The binder in this tutorial covers an exposed β-sheet, with its neighbouring helices and loops, on large ribosomal subunit protein uL5 from Methanocorpusculum labreanum. This surface mixes hydrophobic patches with charged side chains.

Target sequence: MTDMQTPFVAKVVVHMGVGEAGERLVNAENIMADLTKGAKPIRSYARNTLPAFGIRKGQPIGCKATLRGKKAMDFLEMALKTYAVENVLHTRQFDATGNFGFGIEEHTDFPGQAYDPKIGIYGMDIIAVIEKKGTRTARRKIQQKKINSKLHVAREESMKFVTETFGIEVE

The 76-residue starting minibinder: MTEEEIIEDVIRELEKNPKKKYVYFMYNAKGLDIEKIYKMLEEKGIDFAKKGHRIEFVLYYEPDDIMFLRIKRLEN

Co-folded model of the target and the binder:
Amino acid sequence: MTDMQTPFVAKVVVHMGVGEAGERLVNAENIMADLTKGAKPIRSYARNTLPAFGIRKGQPIGCKATLRGKKAMDFLEMALKTYAVENVLHTRQFDATGNFGFGIEEHTDFPGQAYDPKIGIYGMDIIAVIEKKGTRTARRKIQQKKINSKLHVAREESMKFVTETFGIEVE
Amino acid sequence: MTEEEIIEDVIRELEKNPKKKYVYFMYNAKGLDIEKIYKMLEEKGIDFAKKGHRIEFVLYYEPDDIMFLRIKRLEN
Repeated sequence: MTDMQTPFVAKVVVHMGVGEAGERLVNAENIMADLTKGAKPIRSYARNTLPAFGIRKGQPIGCKATLRGKKAMDFLEMALKTYAVENVLHTRQFDATGNFGFGIEEHTDFPGQAYDPKIGIYGMDIIAVIEKKGTRTARRKIQQKKINSKLHVAREESMKFVTETFGIEVE
Repeated sequence: MTEEEIIEDVIRELEKNPKKKYVYFMYNAKGLDIEKIYKMLEEKGIDFAKKGHRIEFVLYYEPDDIMFLRIKRLEN
């Protein structure tokens, strides 16, 4: 079976917004490193001041890891199966180019994550970037004229890909 | 989609699903003013709170024009 024109998971972004620096941010980083099997978290900073949440522009408010290849697939499969216990992916969770996102609100819902009262409960947001593998020509040079539209993943294509690959209902 | 269309889409979905505690959205943000969207979401949050419907939102933007929005309904 050929991979050409077949959607694939190009990367998975895991983001944990904790809204503060300090011990809680360190705990989130440790949880992220554990769940992603050793990916090193990068701190994320507030892009805007959000007075309702007590957040200032430039304040460290979370951490993220970007996963690719097998790590991305393994994490996404685990996360989607965790999400699907009580939830269903909805069309609005896919953008026009087939990327999708969802949240896991409690990290202890993941396999192998035990509740520790000293650490507490942490949620995360998971964004999957879905792309198509191009033809050899599309990978090399002048593909933008004729092949770029074939490299796009439509929302509906990504929804079908997710259902077929992970066995997850999409409404 | 325009910034306004995104906000209308979000409000429509929230009104259609009054019992859901978490609602997630993905948008392509190419060419959009993210700060404008933030301000519009804040204004709508205030409007909801005046009607007794408190919400909390997180807007996350990746450099590849990926915009993720999580909305949580707060219990009172």

All structures and binding effects here are computed, and only experiments could confirm them. Each candidate modifies the running best, initially the starting design. Residues introduced by "target" belong to uL5; all others are the binder's.

## Candidate 1

Tyr38, in the second helix, rests against target Asn48 and Leu50. Phe68, in the third strand, covers target Gly101, Phe102, Asp125 and Ile127. Are Tyr38Trp and Phe68His predicted to make the binder stickier?

Result: No, far less sticky. The binder can no longer be placed confidently on the target. Histidine may be too polar for the sheet patch, or tryptophan too bulky for its site; the pair leaves this unresolved.

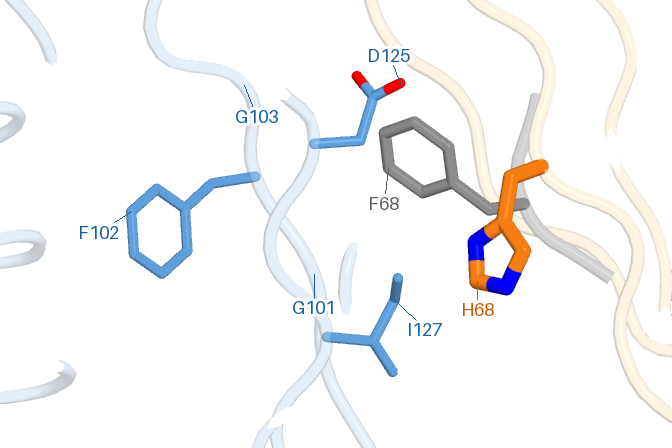
Phe68His near target Gly101, Phe102 and Ile127, with the old side chain gray, the new one orange and target residues blue. In every panel, a dashed line is a polar contact in that particular model; the discussion ignores those that don't recur across predictions.

## Candidate 2

Tyr24, in the first strand, touches target Tyr83, Gln93, Phe102 and Gly103 and hydrogen-bonds to target Glu105 and, through its backbone, target Arg92. If we swap in Tyr24His, does the modelled binder hold on any differently?

Result: Yes, it loses much of its hold. His24 keeps only target Gln93 and Phe102. Its smaller ring probably cannot span the patch and reach the glutamate.

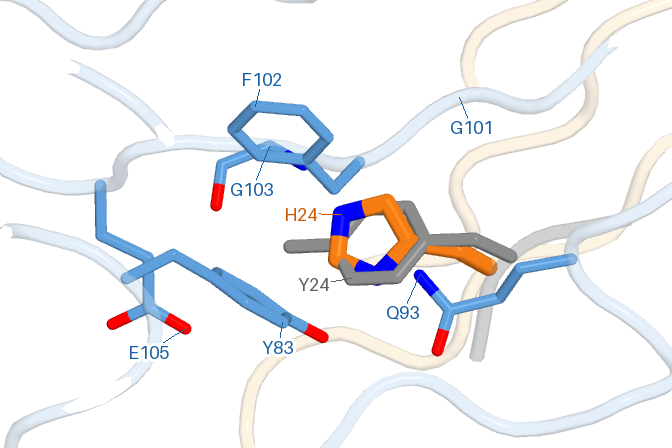
Tyr24His with target Tyr83, Gln93, Phe102 and Glu105.

## Candidate 3

Glu56, in the second strand, leans on target Phe53. Would Glu56Ile be expected to bind better or worse than the running best?

Result: Neither; about the same. Ile56 finds no lasting partner, while Phe57 gains target His15 and Asp125, and Tyr60 loses target His15. Such shifts may cancel out. The starting design stays.

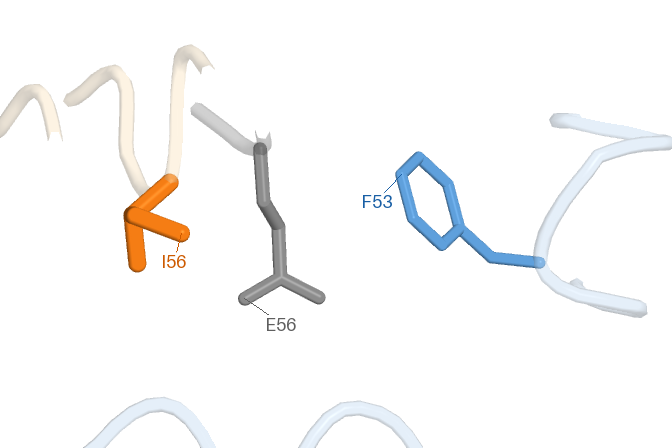
Glu56Ile beside target Phe53.

## Candidate 4

Lys20, in a loop, sits near the similarly positive target Arg92. Met26, in the first strand, makes a backbone hydrogen bond with that arginine and touches target residues 93–95 and 99–101. Do Lys20Glu and Met26Leu cost us any predicted binding?

Result: No, the design gains binding, and both substitutions are carried forward. Glu20 forms a salt bridge with target Arg92. Leu26 keeps the backbone bond and reaches target Ile127. Turning repulsion into attraction plausibly helps, as may leucine's less flexible side chain, but their shares cannot be separated here.

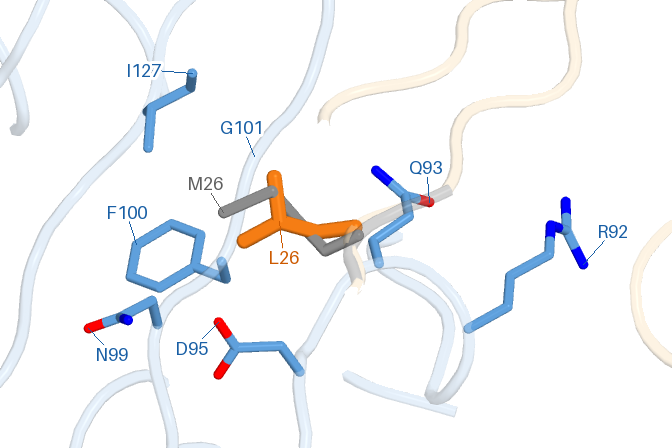
Met26Leu with target Arg92, Asp95, Phe100 and Ile127.

## Candidate 5

Tyr60, in the second strand, lies against target His15 and Ile127, while Phe68 covers the patch around target Gly101. Up, down or flat: how do Tyr60Trp and Phe68Gln affect computed binding?

Result: Down. Trp60 keeps the same partners. Gln68 hydrogen-bonds to target Asp125 and the backbone of target Phe102 but loses target Ile127. Polar groups must shed water to bond, so these bonds may not repay the lost aromatic packing. Tryptophan could also contribute.

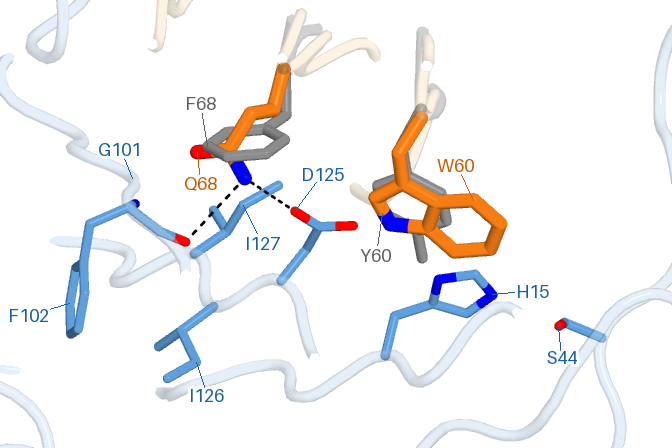
Phe68Gln and Tyr60Trp with target His15, Phe102, Asp125 and Ile127.

## Candidate 6

Leu26 nestles among target Gln93, Asp95, Asn99, Phe100 and Ile127. Glu62, in a loop, touches target Val13 and forms a salt bridge with target Lys64. True or false: Leu26Arg with Glu62Trp would cost some predicted binding.

Result: True, a great deal is lost. No reliable bound arrangement emerges. Crowding a long, charged side chain into leucine's site could be responsible, as could replacing a salt bridge with a bulky ring.

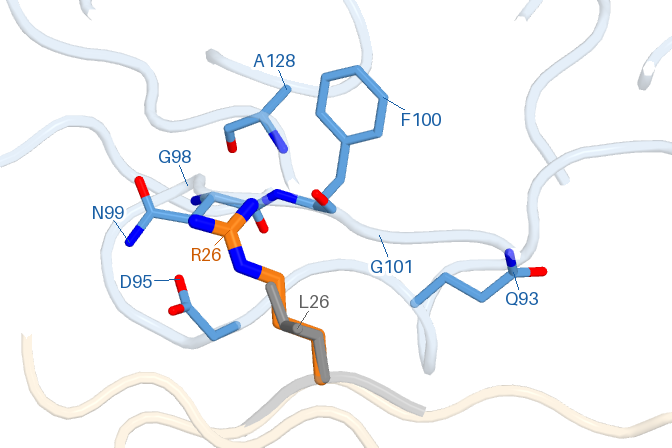
Leu26Arg, laid onto the earlier design's pose, near target Gln93, Asp95 and Phe100.

## Candidate 7

Ile55, in the second strand, has no consistent contact with the target. Is Ile55Leu predicted to make the binder stickier?

Result: Yes, stickier, and it joins the running best. Leu55 also lacks a consistent partner. Elsewhere, Tyr60 gains a hydrogen bond to target Asp125 and Glu62 gains one to target His15, while some packing disappears. The different branching may adjust how the strand sits, though no direct contact explains the gain.

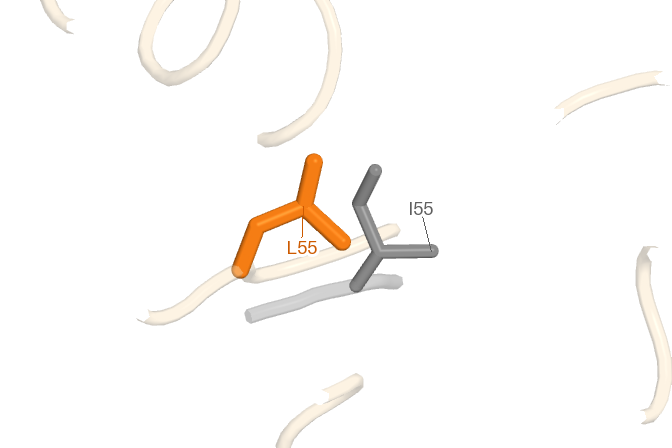
Ile55Leu, with no target residue near enough to draw.

## Candidate 8

Leu26 now touches target Asp95, Asn99, Phe100 and Ile127. Glu62 bonds with target His15 and Lys64 and rests on target Ile127. If we swap in Leu26Val and Glu62Leu, does the modelled hold change?

Result: Yes, the binder loses hold. Val26 preserves the backbone bond and picks up target Gln93 but misses target Asn99 and Ile127. Leu62 retains only target Ile127. Shorter reach and lost polar bonds are both plausible causes.

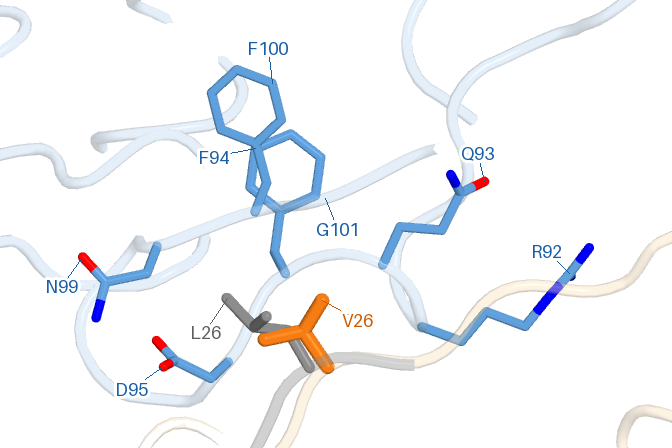
Leu26Val with target Arg92, Gln93, Asn99 and Phe100.

## Candidate 9

Tyr24 lies across target Gln93, Phe102 and Gly103 and hydrogen-bonds to target Glu105. Would Tyr24Arg be expected to bind better or worse than the running best?

Result: Neither; about the same, so tyrosine stays. Arg24 still covers target Phe102 and Gly103 and forms salt bridges with target Glu105 and Asp125. Given histidine's earlier showing, the position seems to need reach and a polar tip more than a ring.

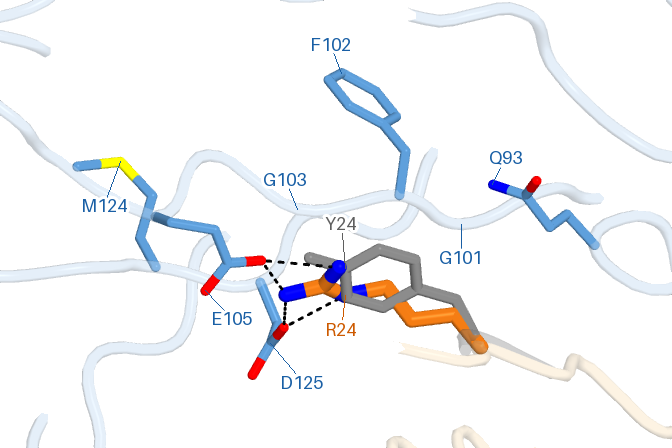
Tyr24Arg with target Phe102, Gly103, Glu105 and Asp125.

## Candidate 10

Glu42, in the second helix, just grazes target Pro51 and Ala52. Glu62 engages target His15, Lys64 and Ile127. Do Glu42Met and Glu62Tyr cost us anything in computed binding?

Result: Yes, binding is lost. Met42 reaches target Phe53. Tyr62 keeps target His15 and Ile127 but forfeits the salt bridge, and Tyr60 loses target Asp125. The added packing may not make up for those polar interactions, though either substitution could be at fault.

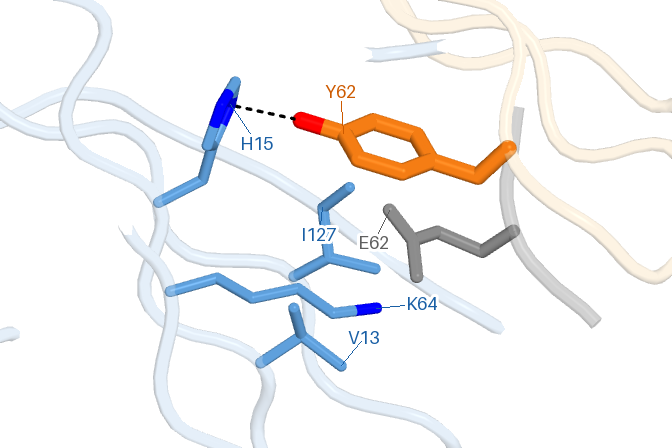
Glu62Tyr with target His15, Lys64 and Ile127.

## Candidate 11

Tyr27, in the first strand, brushes target Asp95. Tyr60 touches target His15 and hydrogen-bonds to target Asp125. Up, down or flat: where do Tyr27Arg and Tyr60Gly send predicted binding?

Result: Down, sharply. Arg27 bonds to the backbone of target Arg92 but approaches the positive target Arg155, and Gly60 makes no lasting contact. Repulsion, lost packing and glycine's tendency to destabilize strands could all contribute.

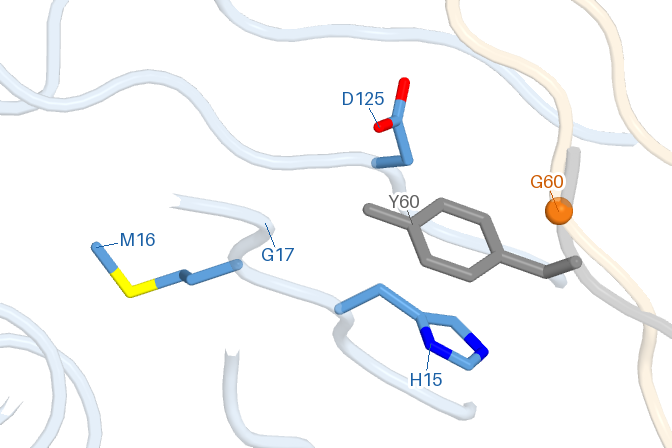
Tyr60Gly near target His15 and Asp125.

## Candidate 12

Tyr24 spans target Gln93, Phe102, Gly103 and Glu105, while Leu26 fills the neighbouring site by target Asn99 and Ile127. True or false: Tyr24Gly with Leu26Val would cost some modelled binding.

Result: True, and the loss is large. Both positions make backbone bonds to target Arg92, but Gly24 has no side chain to pack, and Val26 again misses target Asn99 and Ile127. Backbone bonding apparently cannot compensate for reduced side-chain coverage.

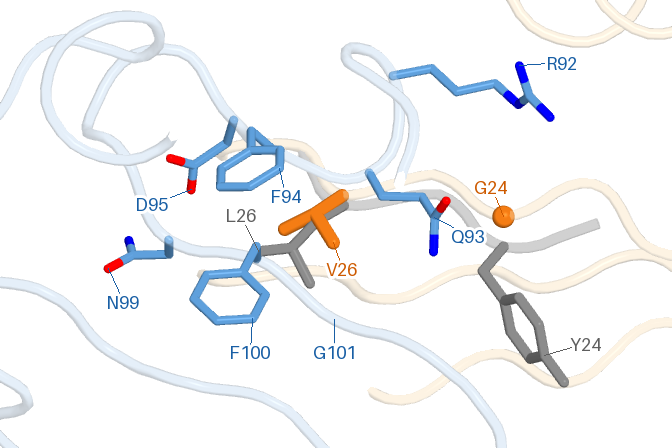
Tyr24Gly and Leu26Val with target Arg92, Gln93, Asn99 and Phe100.

## Candidate 13

Phe25, in the first strand, rests on target Arg92. Asp64, in a loop, sits near another negative residue, target Glu131. Are Phe25Ile and Asp64His predicted to make the binder stickier?

Result: Yes, stickier, and both are carried forward. Ile25 stays against target Arg92. His64 hydrogen-bonds to target Lys11 and lies against it and target Val129, while Glu20 gains target His90. Relieving repulsion while adding contact is a plausible reason, although strand-favoring isoleucine may help too.

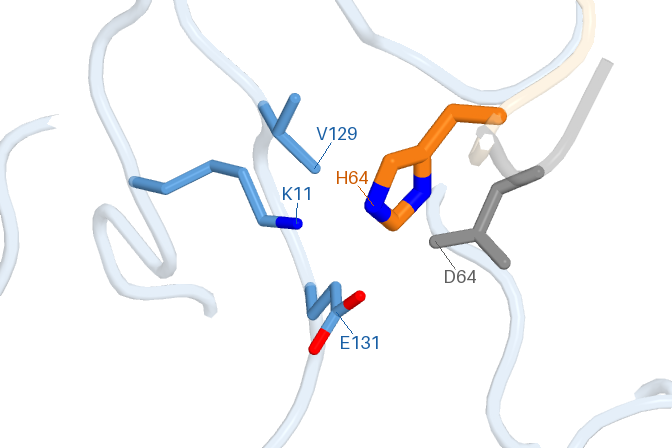
Asp64His with target Lys11, Val129 and Glu131.

## Candidate 14

Glu42 now rests against target Ala52. If we swap in Glu42Ile, is the binder expected to hold on any differently?

Result: Yes, it loses hold. Ile42 reaches target Phe53, as methionine did, but among other shifts Phe57 loses target His15 and Tyr61 loses its hydrogen bond to target Lys11. A hydrophobic contact at this edge may tilt the binder at the expense of contacts on the sheet.

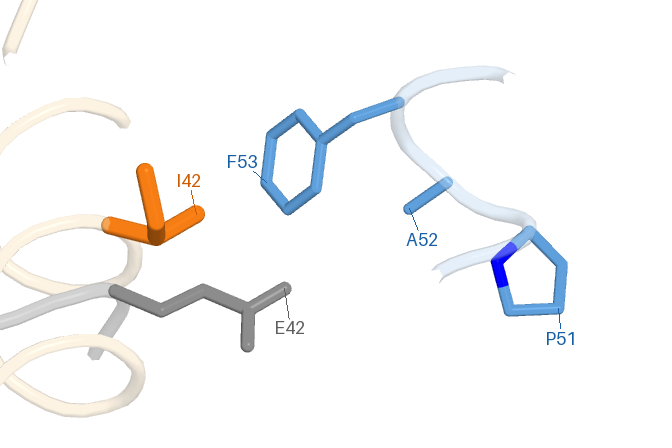
Glu42Ile beside target Pro51, Ala52 and Phe53.

## Candidate 15

Tyr22, in the first strand, touches target Glu105. Leu26 contacts target Gln93, Asp95, Phe100 and Gly101. Would Tyr22Arg with Leu26Met be predicted to bind better or worse?

Result: Worse than the running best. Arg22 adds a salt bridge with target Glu105 and Met26 keeps the backbone bond, but Glu13, in the first helix, loses its salt bridge with target Arg92. Ordering two flexible side chains may be costly; the contacts alone do not settle the cause.

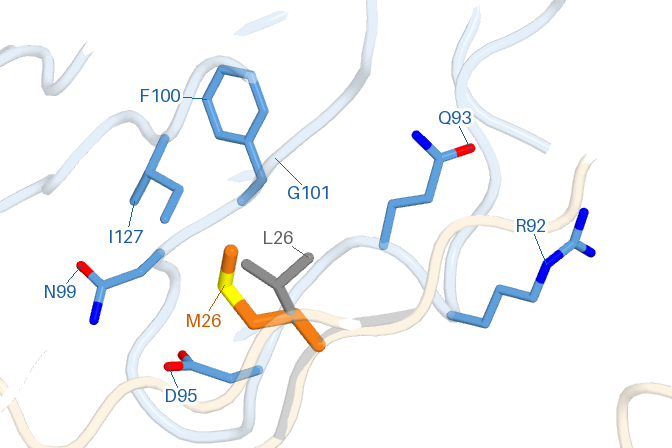
Leu26Met with target Arg92, Asp95, Phe100 and Ile127.

## What the target wants

Candidate 13 is the overall best, with far better predicted binding than the start. It carries Lys20Glu, Phe25Ile, Met26Leu, Ile55Leu and Asp64His.

Final sequence: MTEEEIIEDVIRELEKNPKEKYVYILYNAKGLDIEKIYKMLEEKGIDFAKKGHRLEFVLYYEPHDIMFLRIKRLEN

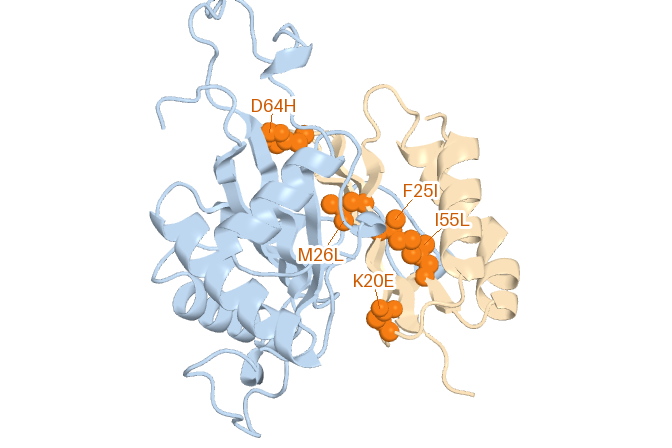
The final complex, with the target pale blue, the binder pale orange and side chains changed from the start as orange spheres.

The predictions favor a first strand anchored at target Arg92, with a backbone bond from position 26 and salt bridges from glutamates at 13 and 20. Leucine appears best suited to 26, while 24 needs a long side chain with a polar tip, such as tyrosine or arginine.

Across the sheet, the favored design keeps Phe68 over target Gly101 and Ile127 and places His64 by target Lys11, although these positions were changed only in pairs. Leucine is preferred to isoleucine at 55 and ultimately touches target Phe53. Tyr60 and Glu62 lack steady contacts in the final complex, yet every pair replacing either fared worse.

The predictions argue against small residues at 24 and, less directly, against glycine at 60, polar replacements at 68, valine or arginine at 26, hydrophobic residues at 42, and like charges facing each other across the interface.